Redesigning a minibinder for a hemolysin-type calcium-binding protein

The starting design is a 65-residue minibinder with two helices and a three-stranded sheet, and it sits against the target with helix 1, the loop after it, the start of helix 2 and strand 3. The target is a hemolysin-type calcium-binding protein from Rivihabitans pingtungensis, possibly one domain of it. Every structure and every outcome described here is computed, and nothing has been measured.

Target sequence: MASTTGNTITLAANETDYSLASSTGFIIAGNALNNQLTGNLGNDTLLGAAGADTLLGGDGNDSLDGGLGADWMAGGAGDDSYVVDDAGDVVVELANEGVDSITSKISLVLGDNIERLYAAQSGLSLTGNAMANFMRGSNGADALNGGDGNDTIYTFATNSTVGGDDTVHGGNGNDIIICGRECHILCVR

Starting design: EIELTKEDEKILKKIVKEHEEEIPDDILDLLKNSKPKLLEKKKDYKVFRFTDKDGNIYDVILLKQ

In silico complex, binder last:
Amino acid sequence: MASTTGNTITLAANETDYSLASSTGFIIAGNALNNQLTGNLGNDTLLGAAGADTLLGGDGNDSLDGGLGADWMAGGAGDDSYVVDDAGDVVVELANEGVDSITSKISLVLGDNIERLYAAQSGLSLTGNAMANFMRGSNGADALNGGDGNDTIYTFATNSTVGGDDTVHGGNGNDIIICGRECHILCVR
Amino acid sequence: EIELTKEDEKILKKIVKEHEEEIPDDILDLLKNSKPKLLEKKKDYKVFRFTDKDGNIYDVILLKQ
């Protein structure tokens, strides 16, 4: 049986599925099995841990982290945030489901209906979608490409003596690049 | 030396207002309360340089379709 401490629910080692009944925001922590975690209502945090997990945020502003393995994640309605760390991770957002963001530990091309893309580490290649995107690099050397749409790209490089410069392409559209030190901008149409 | 126009100031104020929820507060304060240096003005882009009190440099590049 899942254990509960405060607003944190932890699946027992033999449990695969948990669906939250409360509209109060909870943290739901899975286990090493392939889990299905459902938040329903409330601003929930879903942590798949290891395994190939399915995370369903539902309504509310949810935080989804599949953890290790190739995970399937849908935040649902509301402003949702995702952590992506595996090329097999799938993030699904439908049109008009709010303002959604991905924090990526890997190089990534942003899927449809997601507005914001953040680098979780240096050395990544991040590419937006056809929407107006907000993108934030790391303080290391990153490659950032806005794609189509009127994008805002924030590099925030803080130390010119460290080495590692960002390379930024605005792409098509009227783009804004906010650049710290040692940013190399490739202006393409 | 390239002179910052009143139209450039208006564009920068509009951009800051449109994106203020996405910009960290300390950088937002710099963008709202300081006057940049216009480093480059071309047909399809402009580069504005903001410098904070610690000497950190932030460039705002407007790419025009």
């Amino acid at each position: 049986m899942a254990s509960t401490t405060g607003n944190t629910i932890t699946l027992a080692a033999n449990e695969t599925d948990y669906s939250l009944a409360s509209s109060t925001g909870f943290i739901i922590a899975g286990n090493a099995l392939n889990n299905q975690l459902t938040g329903n209502l409330g601003n929930d945090t879903l942590l798949g841990a290891a395994g190939a997990d399915t995370l369903l945020g539902g309504d509310g502003n949810d935080s989804l982290d599949g953890g290790l393995g190739a995970d399937w994640m849908a935040g649902g309605a509301g402003d949702d945030s995702y952590v992506v760390d595996d090329a097999g991770d799938v993030v699904v957002e439908l049109a008009n489901e709010g303002v959604d963001s991905i924090t990526s530990k890997i190089s990534l091309v942003l899927g449809d209906n997601i507005e914001r893309l953040y680098a979780a580490q240096s050395g990544l290649s991040l590419t937006g979608n056809a929407m107006a995107n907000f993108m934030r690099g790391s303080n290391g050397a990153d490659a950032l490409n806005g794609g189509d749409g009127n994008d805002t790209i924030y590099t925030f490089a803080t130390n010119s003596t460290v080495g590692g410069d960002d390379t930024v392409h605005g792409g098509n559209g009227n783009d804004i690049i906010i650049c710290g030190r040692e940013c190399h901008i490739l202006c393409v149409r | 030396e390239i002179e910052l126009t009143k139209e450039d100031e208006k564009i920068l104020k509009k951009i800051v207002k449109e994106h203020e929820e996405e910009i960290p507060d300390d950088i937002l304060d710099l963008l709202k309360n300081s006057k940049p240096k216009l480093l480059e003005k071309k047909k399809d882009y402009k580069v504005f340089r903001f410098t904070d009190k610690d000497g950190n440099i932030y460039d705002v590049i407007l790419l025009k379709q």

Strand 3 of the binder runs along a target strand. The backbones of D59, I61 and L63 pair with those of target C179, I177 and D175, while the side chains of I61 and L63 pack on I177 and that of L62 on I176. Beside the strand, Y58 rests on target F156 and N56 hydrogen-bonds to R181. From helix 1, I15 packs on I176, H19 hydrogen-bonds to T152, and E22 forms a salt bridge with R116 while lying against F134. The following loop puts I23 on I178 and P24 on Y154, and I27 of helix 2 covers Y154 and F156. At the edges, D44 pairs its charge with R189 and Q65 reaches G173 and N174.

The first variant carries Y58H, D59F and L63F, all on strand 3. The modelled interaction gets weaker, so the starting design remains the best design so far. Before the change, Y58 covers target F156, D59 pairs by backbone with C179, and L63 pairs with D175 and packs on I177. Afterwards the model no longer places these residues with confidence, so no new contacts can be read. Bulky rings at 59 and 63 may crowd the strand, but that is an inference, and the three mutations are not separated.

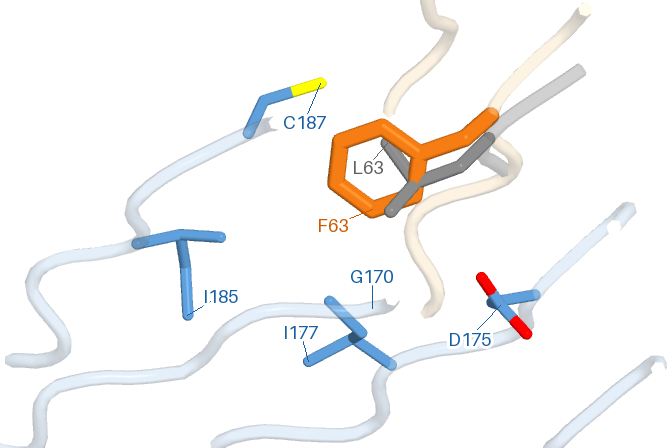
The L63F mutation, with the old side chain in gray, the new one in orange and target residues including D175, I177 and I185 in blue. Each close-up shows one of several predicted models, with close polar atoms joined by dashes; the description keeps to bonds found in a majority of the models.

The next variant makes V60Y and K64H, also on strand 3 of the starting design. Again the modelled interaction gets weaker, and the best design so far does not change. V60 lies lightly against target I176, I177 and I178, and K64 only grazes N174. Neither replacement has a confidently predicted position. Tyrosine is much larger than valine, so it may not fit beside the three isoleucines, though K64H could equally contribute.

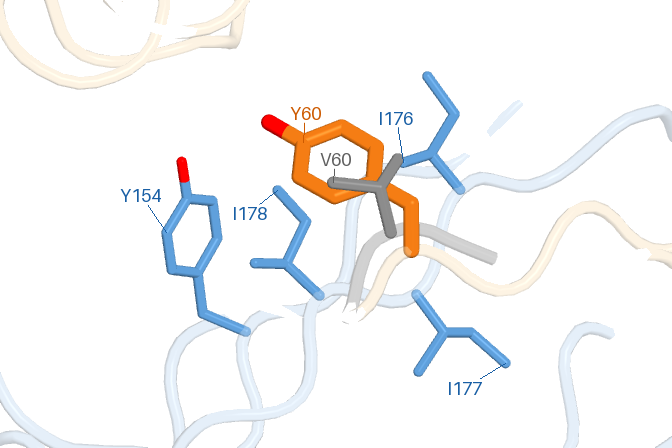
The V60Y mutation near target residues Y154, I176, I177 and I178.

E22Q on helix 1 and L63N on strand 3 come next, together. The modelled interaction is essentially unchanged, and neither mutation is kept. Q22 gives up the salt bridge with target R116 but gains a hydrogen bond to T152. N63 loses the packing on I177, keeps the backbone pairing with D175, and adds side-chain hydrogen bonds to D175 and to the backbone of G171. A likely reading is that new polar contacts offset the lost charge pair and greasy contact.

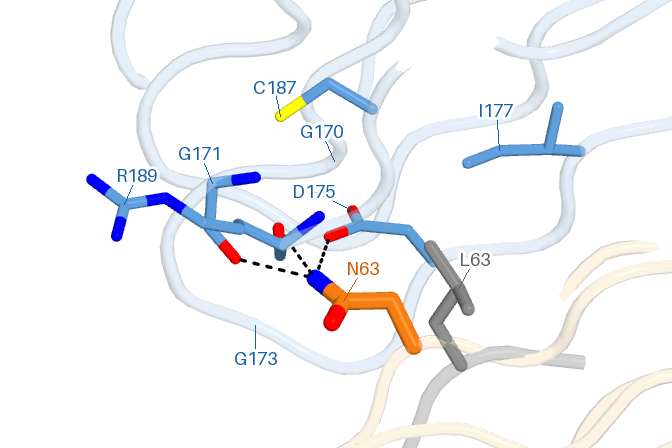
The L63N mutation near target residues G171, G173, D175 and I177.

Another variant of the starting design combines I15Y on helix 1 with I57E on strand 3. The modelled interaction gets stronger, and this becomes the best design so far, carrying both mutations forward. I15 packs on target I176, whereas Y15 lies against N174 and D175. Position 57 has only faint contact with C179, G180 and R181 before and after. H19 also gains contacts with N150 and D151. The broader tyrosine ring may cover more of the target, but the pair is not separated, so the credit stays open.

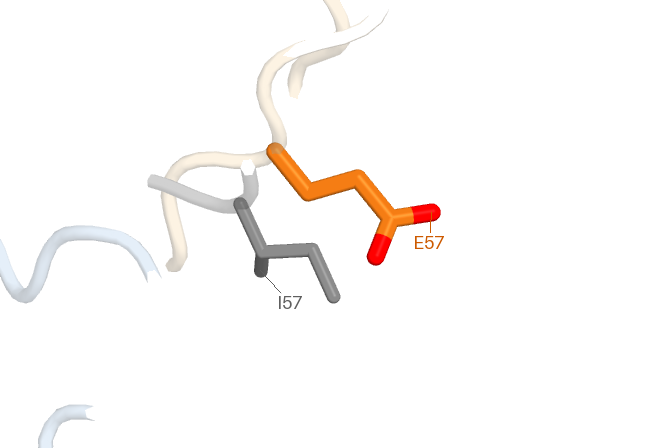
The I57E mutation, where no target residue lies close enough to be drawn.

To that design, the next variant adds I2V near the binder's start, P24D in the loop after helix 1, and L63N on strand 3. The modelled interaction gets stronger, and all three mutations are carried forward. Position 2 has no steady target contact in either form. P24 merely packs on target Y154; D24 keeps that contact, adds a backbone hydrogen bond to Y154 and forms a salt bridge with R136. N63 trades packing on I177 and V188 for hydrogen bonds to D175 and the backbone of G171. The opposite charges of D24 and R136 plausibly help, although the three mutations arrive together.

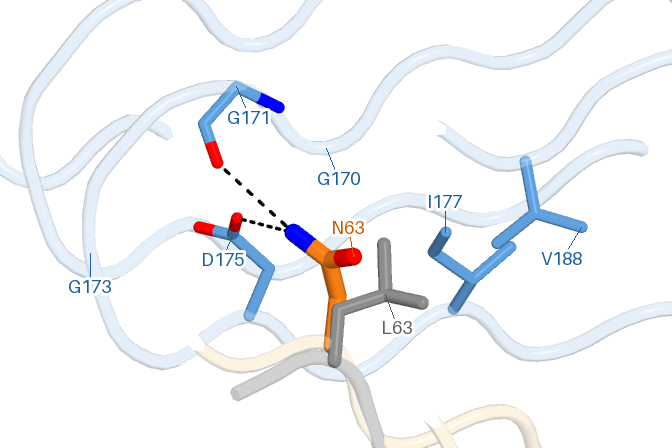
The L63N mutation near target residues G171, D175, I177 and V188.

L62V, on strand 3, is tried alone. The modelled interaction stays about the same, so L62 is retained. L62 packs on target I176, while the shorter V62 only brushes I176 and D175. Nearby, H19 loses its contacts with N150 and D151 and its hydrogen bond to T152, packing on T152 instead, and I27 picks up Y154. Both side chains at 62 are greasy, which may be why the smaller one is tolerated.

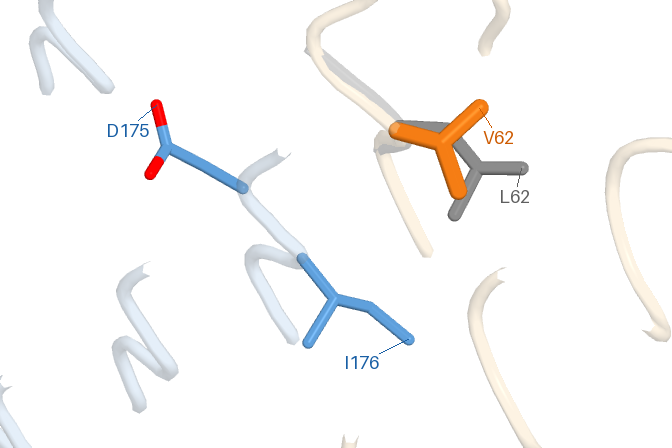
The L62V mutation near target residues D175 and I176.

The next variant pairs I23W, in the loop after helix 1, with N63Y on strand 3. The modelled interaction gets much weaker, and the best design so far stands. I23 packs on target I178, and N63 holds D175 and the backbone of G171 through hydrogen bonds. With both replaced, the model gives neither new residue a confident position. Two large aromatic side chains may be too bulky for these places, but the result does not show which one matters more.

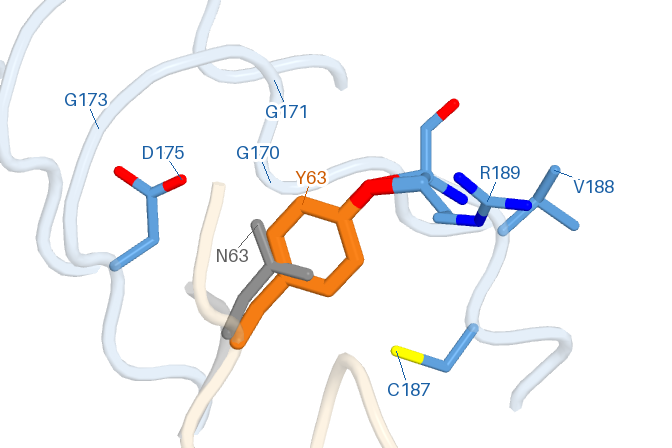
The N63Y mutation near target residues G171, G173, D175 and V188.

I27L on helix 2 and I61A on strand 3 are combined next. This variant's modelled interaction gets weaker, and both mutations are dropped. L27 keeps I27's contact with target I178 and adds Y154. A61 keeps the backbone pairing with I177, but its side chain no longer packs on I177, I185 and V188. Alanine is small, so the probable cost is greasy target surface left uncovered at 61, though I27L is not tested apart from it.

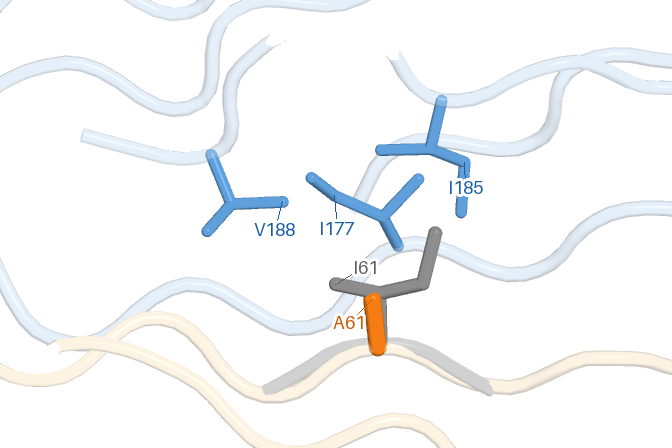
The I61A mutation near target residues I177, I185 and V188.

D24L is a single mutation in the loop after helix 1. The modelled interaction gets weaker, so D24 stays. L24 still packs on target Y154 and keeps the backbone hydrogen bond to it; what disappears is the salt bridge between D24 and R136. Since leucine carries no charge, the loss of that attraction is the natural inference.

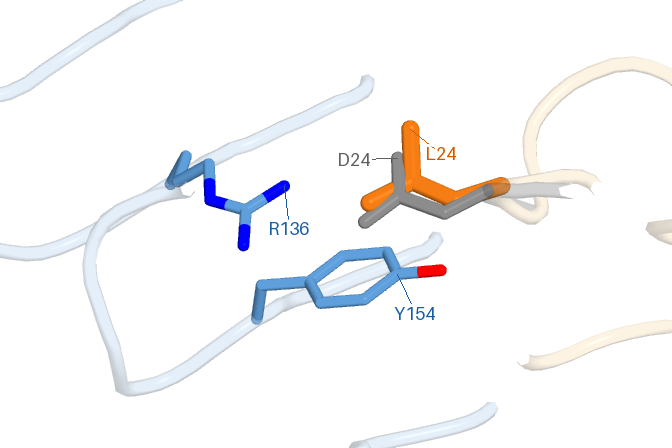
The D24L mutation near target residues R136 and Y154.

At position 22 on helix 1, E22Y is tried alone. There is no real change in the modelled interaction, and E22 is kept. E22 forms a salt bridge with target R116 and packs on F134 and T152. Y22 loses the charge pair but packs on all three residues. Its aromatic surface may make up for the missing charge.

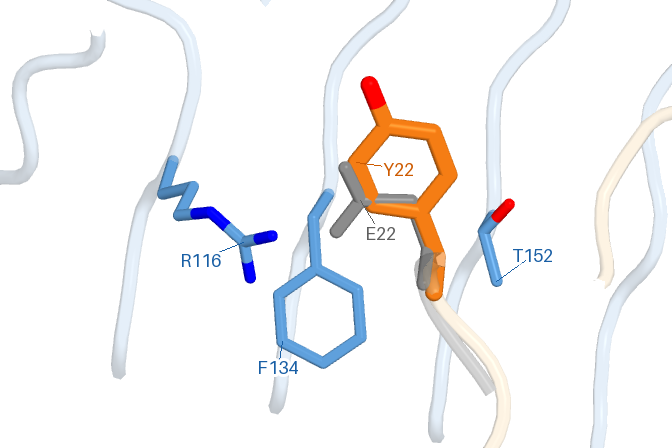
The E22Y mutation near target residues R116, F134 and T152.

Q65N changes the last residue of the binder. The modelled interaction holds level, and Q65 remains. Q65 packs on target N172; N65 does the same and adds a hydrogen bond to it. Meanwhile H19 gives up its contacts with N150 and D151 and its hydrogen bond to T152, and packs on T152. Glutamine and asparagine share the same polar group, which fits the small effect.

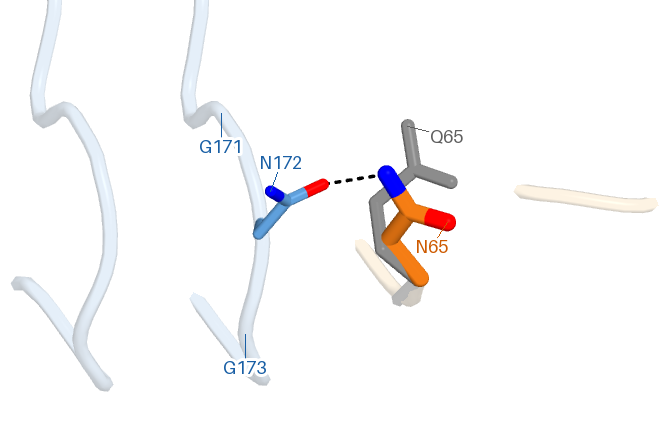
The Q65N mutation near target residues G171, N172 and G173.

L31E on helix 2 and L62M on strand 3 form the next variant. The modelled interaction gets much weaker, and neither mutation is kept. L31 has only slight contact with target I176, and E31 has none that is steady. M62 loses the packing on I176 and just touches D175. V62 also gives up that packing without a clear change, so these contacts do not explain so large a drop. The two mutations are not separated.

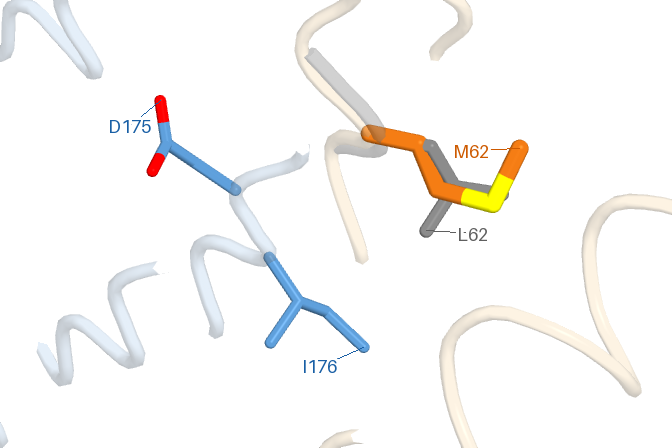
The L62M mutation near target residues D175 and I176.

I23L, in the loop after helix 1, is tested on its own. The modelled interaction gets stronger, and L23 joins the best design so far. I23 packs on target I178; L23 keeps that contact and adds Y154. Around it, I27 also packs on Y154 and V60 on I178. Leucine is as greasy as isoleucine but shaped differently, and that shape may let it cover both target residues.

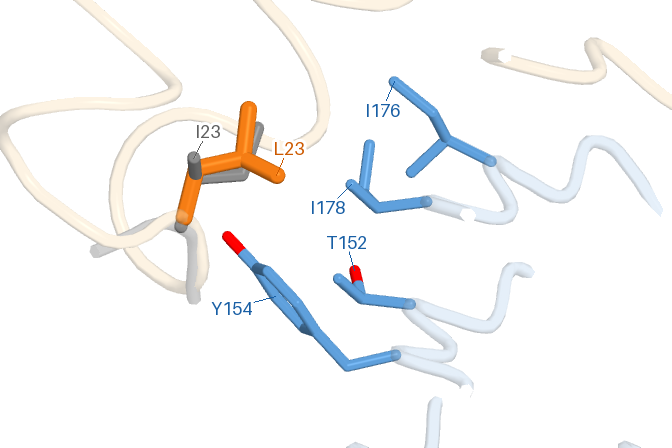
The I23L mutation near target residues T152, Y154, I176 and I178.

Next come E18D on helix 1 and D59R on strand 3. The modelled interaction is about as strong as before, and the best design so far is unchanged. E18 grazes target N174, a contact the shorter D18 does not hold steadily. R59 keeps the same backbone pairing with C179 as D59. Because that bond does not use the side chain, it plausibly survives even a reversal of charge.

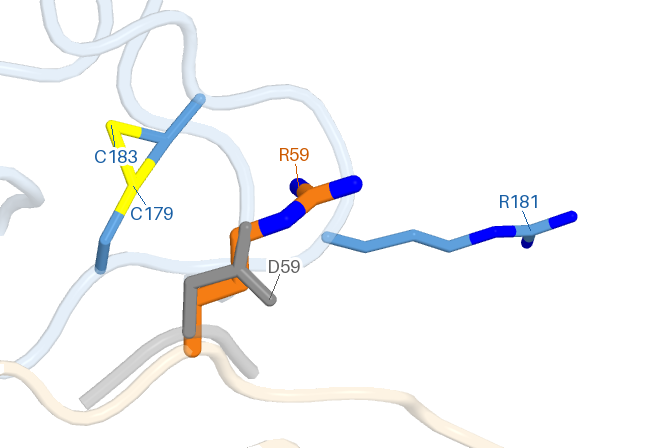
The D59R mutation near target residues C179, R181 and C183.

E22Q returns, now with N63I on strand 3. The modelled interaction barely moves, and both mutations are left out. Q22 swaps the salt bridge with target R116 for hydrogen bonds to T152 and the backbone of A132. I63 keeps the backbone pairing with D175 but exchanges its side-chain hydrogen bonds for packing on I177 and V188. Greasy contact may balance the lost polar contact here.

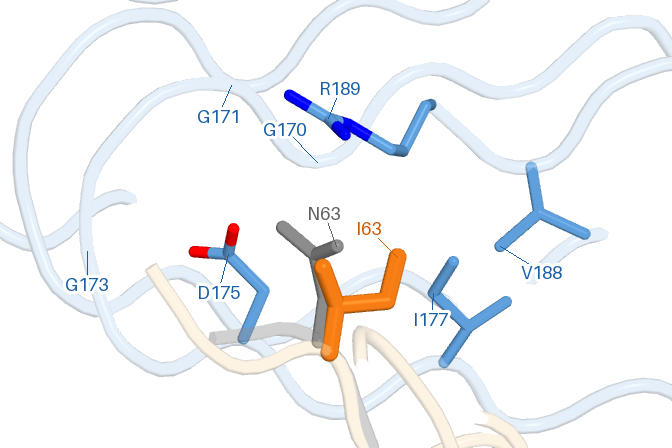
The N63I mutation near target residues G171, D175, I177 and V188.

E22K puts a positive charge at position 22 of helix 1. The modelled interaction shows no clear change, and E22 stays. K22 cannot form the salt bridge with target R116, since both are positive. It still packs on F134 and T152, and it gains a hydrogen bond to the backbone of A132, which may compensate.

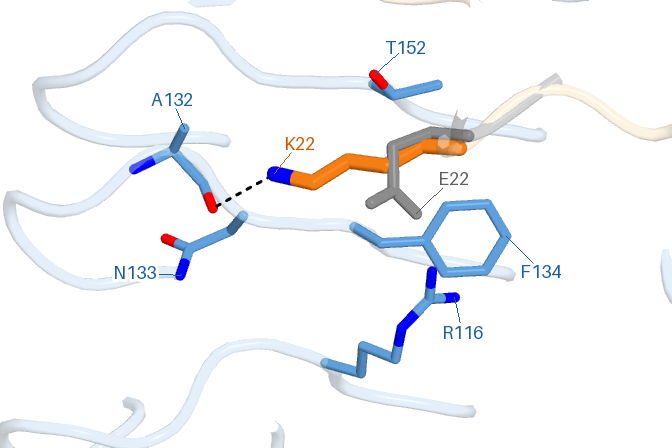
The E22K mutation near target residues R116, A132, F134 and T152.

Y15F and E22Q, both on helix 1, are combined in the next variant. The modelled interaction gets stronger, and both mutations are kept. F15 loses the hydrogen bond to target N174 but still packs on N174 and D175. Q22 replaces the salt bridge with R116 by a hydrogen bond to T152, still resting on F134 and T152. E18 gains a hydrogen bond to N174. The contacts do not settle which mutation brings the gain.

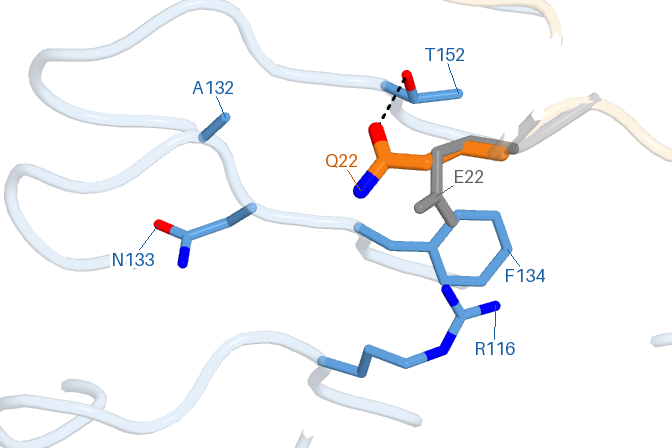
The E22Q mutation near target residues R116, A132, F134 and T152.

This last variant is the best design overall, and its modelled interaction is much stronger than that of the starting design.

Final design: EVELTKEDEKILKKFVKEHEEQLDDDILDLLKNSKPKLLEKKKDYKVFRFTDKDGNEYDVILNKQ

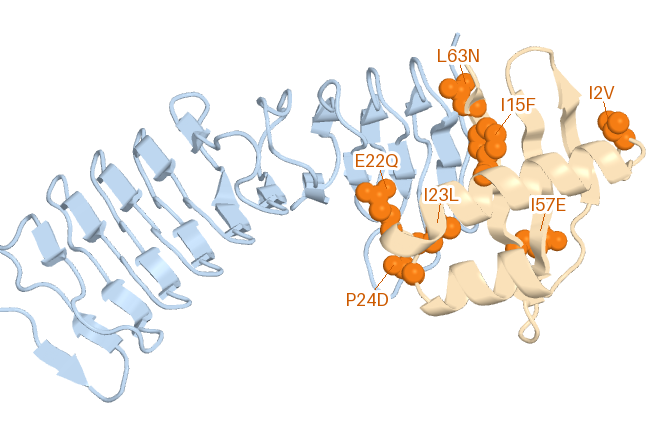
The whole final complex, with the target in pale blue, the binder in pale orange and the side chains that differ from the start shown as orange spheres.

The predictions favor a binder whose strand 3 pairs by backbone with target D175, I177 and C179, with greasy side chains filling the surface around it. Position 61 wants a large aliphatic residue over I177 and I185; alanine there coincides with a weaker prediction, although I27L comes with it. Position 62 accepts leucine or valine, while methionine is tested only alongside L31E. At 63, asparagine is in the best design, leucine and isoleucine also pair with D175, and phenylalanine and tyrosine appear only in weaker variants, always with other mutations. Large aromatic side chains are therefore best avoided there. Position 59 tolerates a change as drastic as arginine, in keeping with a contact made by the backbone.

The loop after helix 1 gives the clearest lessons, because two of its mutations are tested alone. Position 23 favors leucine, which reaches Y154 and I178. Position 24 favors a negative charge facing R136, and leucine there is predicted to be weaker even though it keeps its hold on Y154. On helix 1, position 15 seems to suit an aromatic ring against N174 and D175, though each change there comes with another mutation. Position 22 is forgiving: glutamate, glutamine, tyrosine and lysine all rest on F134, so its salt bridge with R116 looks dispensable. In short, the predictions favor keeping the strand pairing and the greasy cover, matching the charge of R136, and avoiding oversized rings on the strand.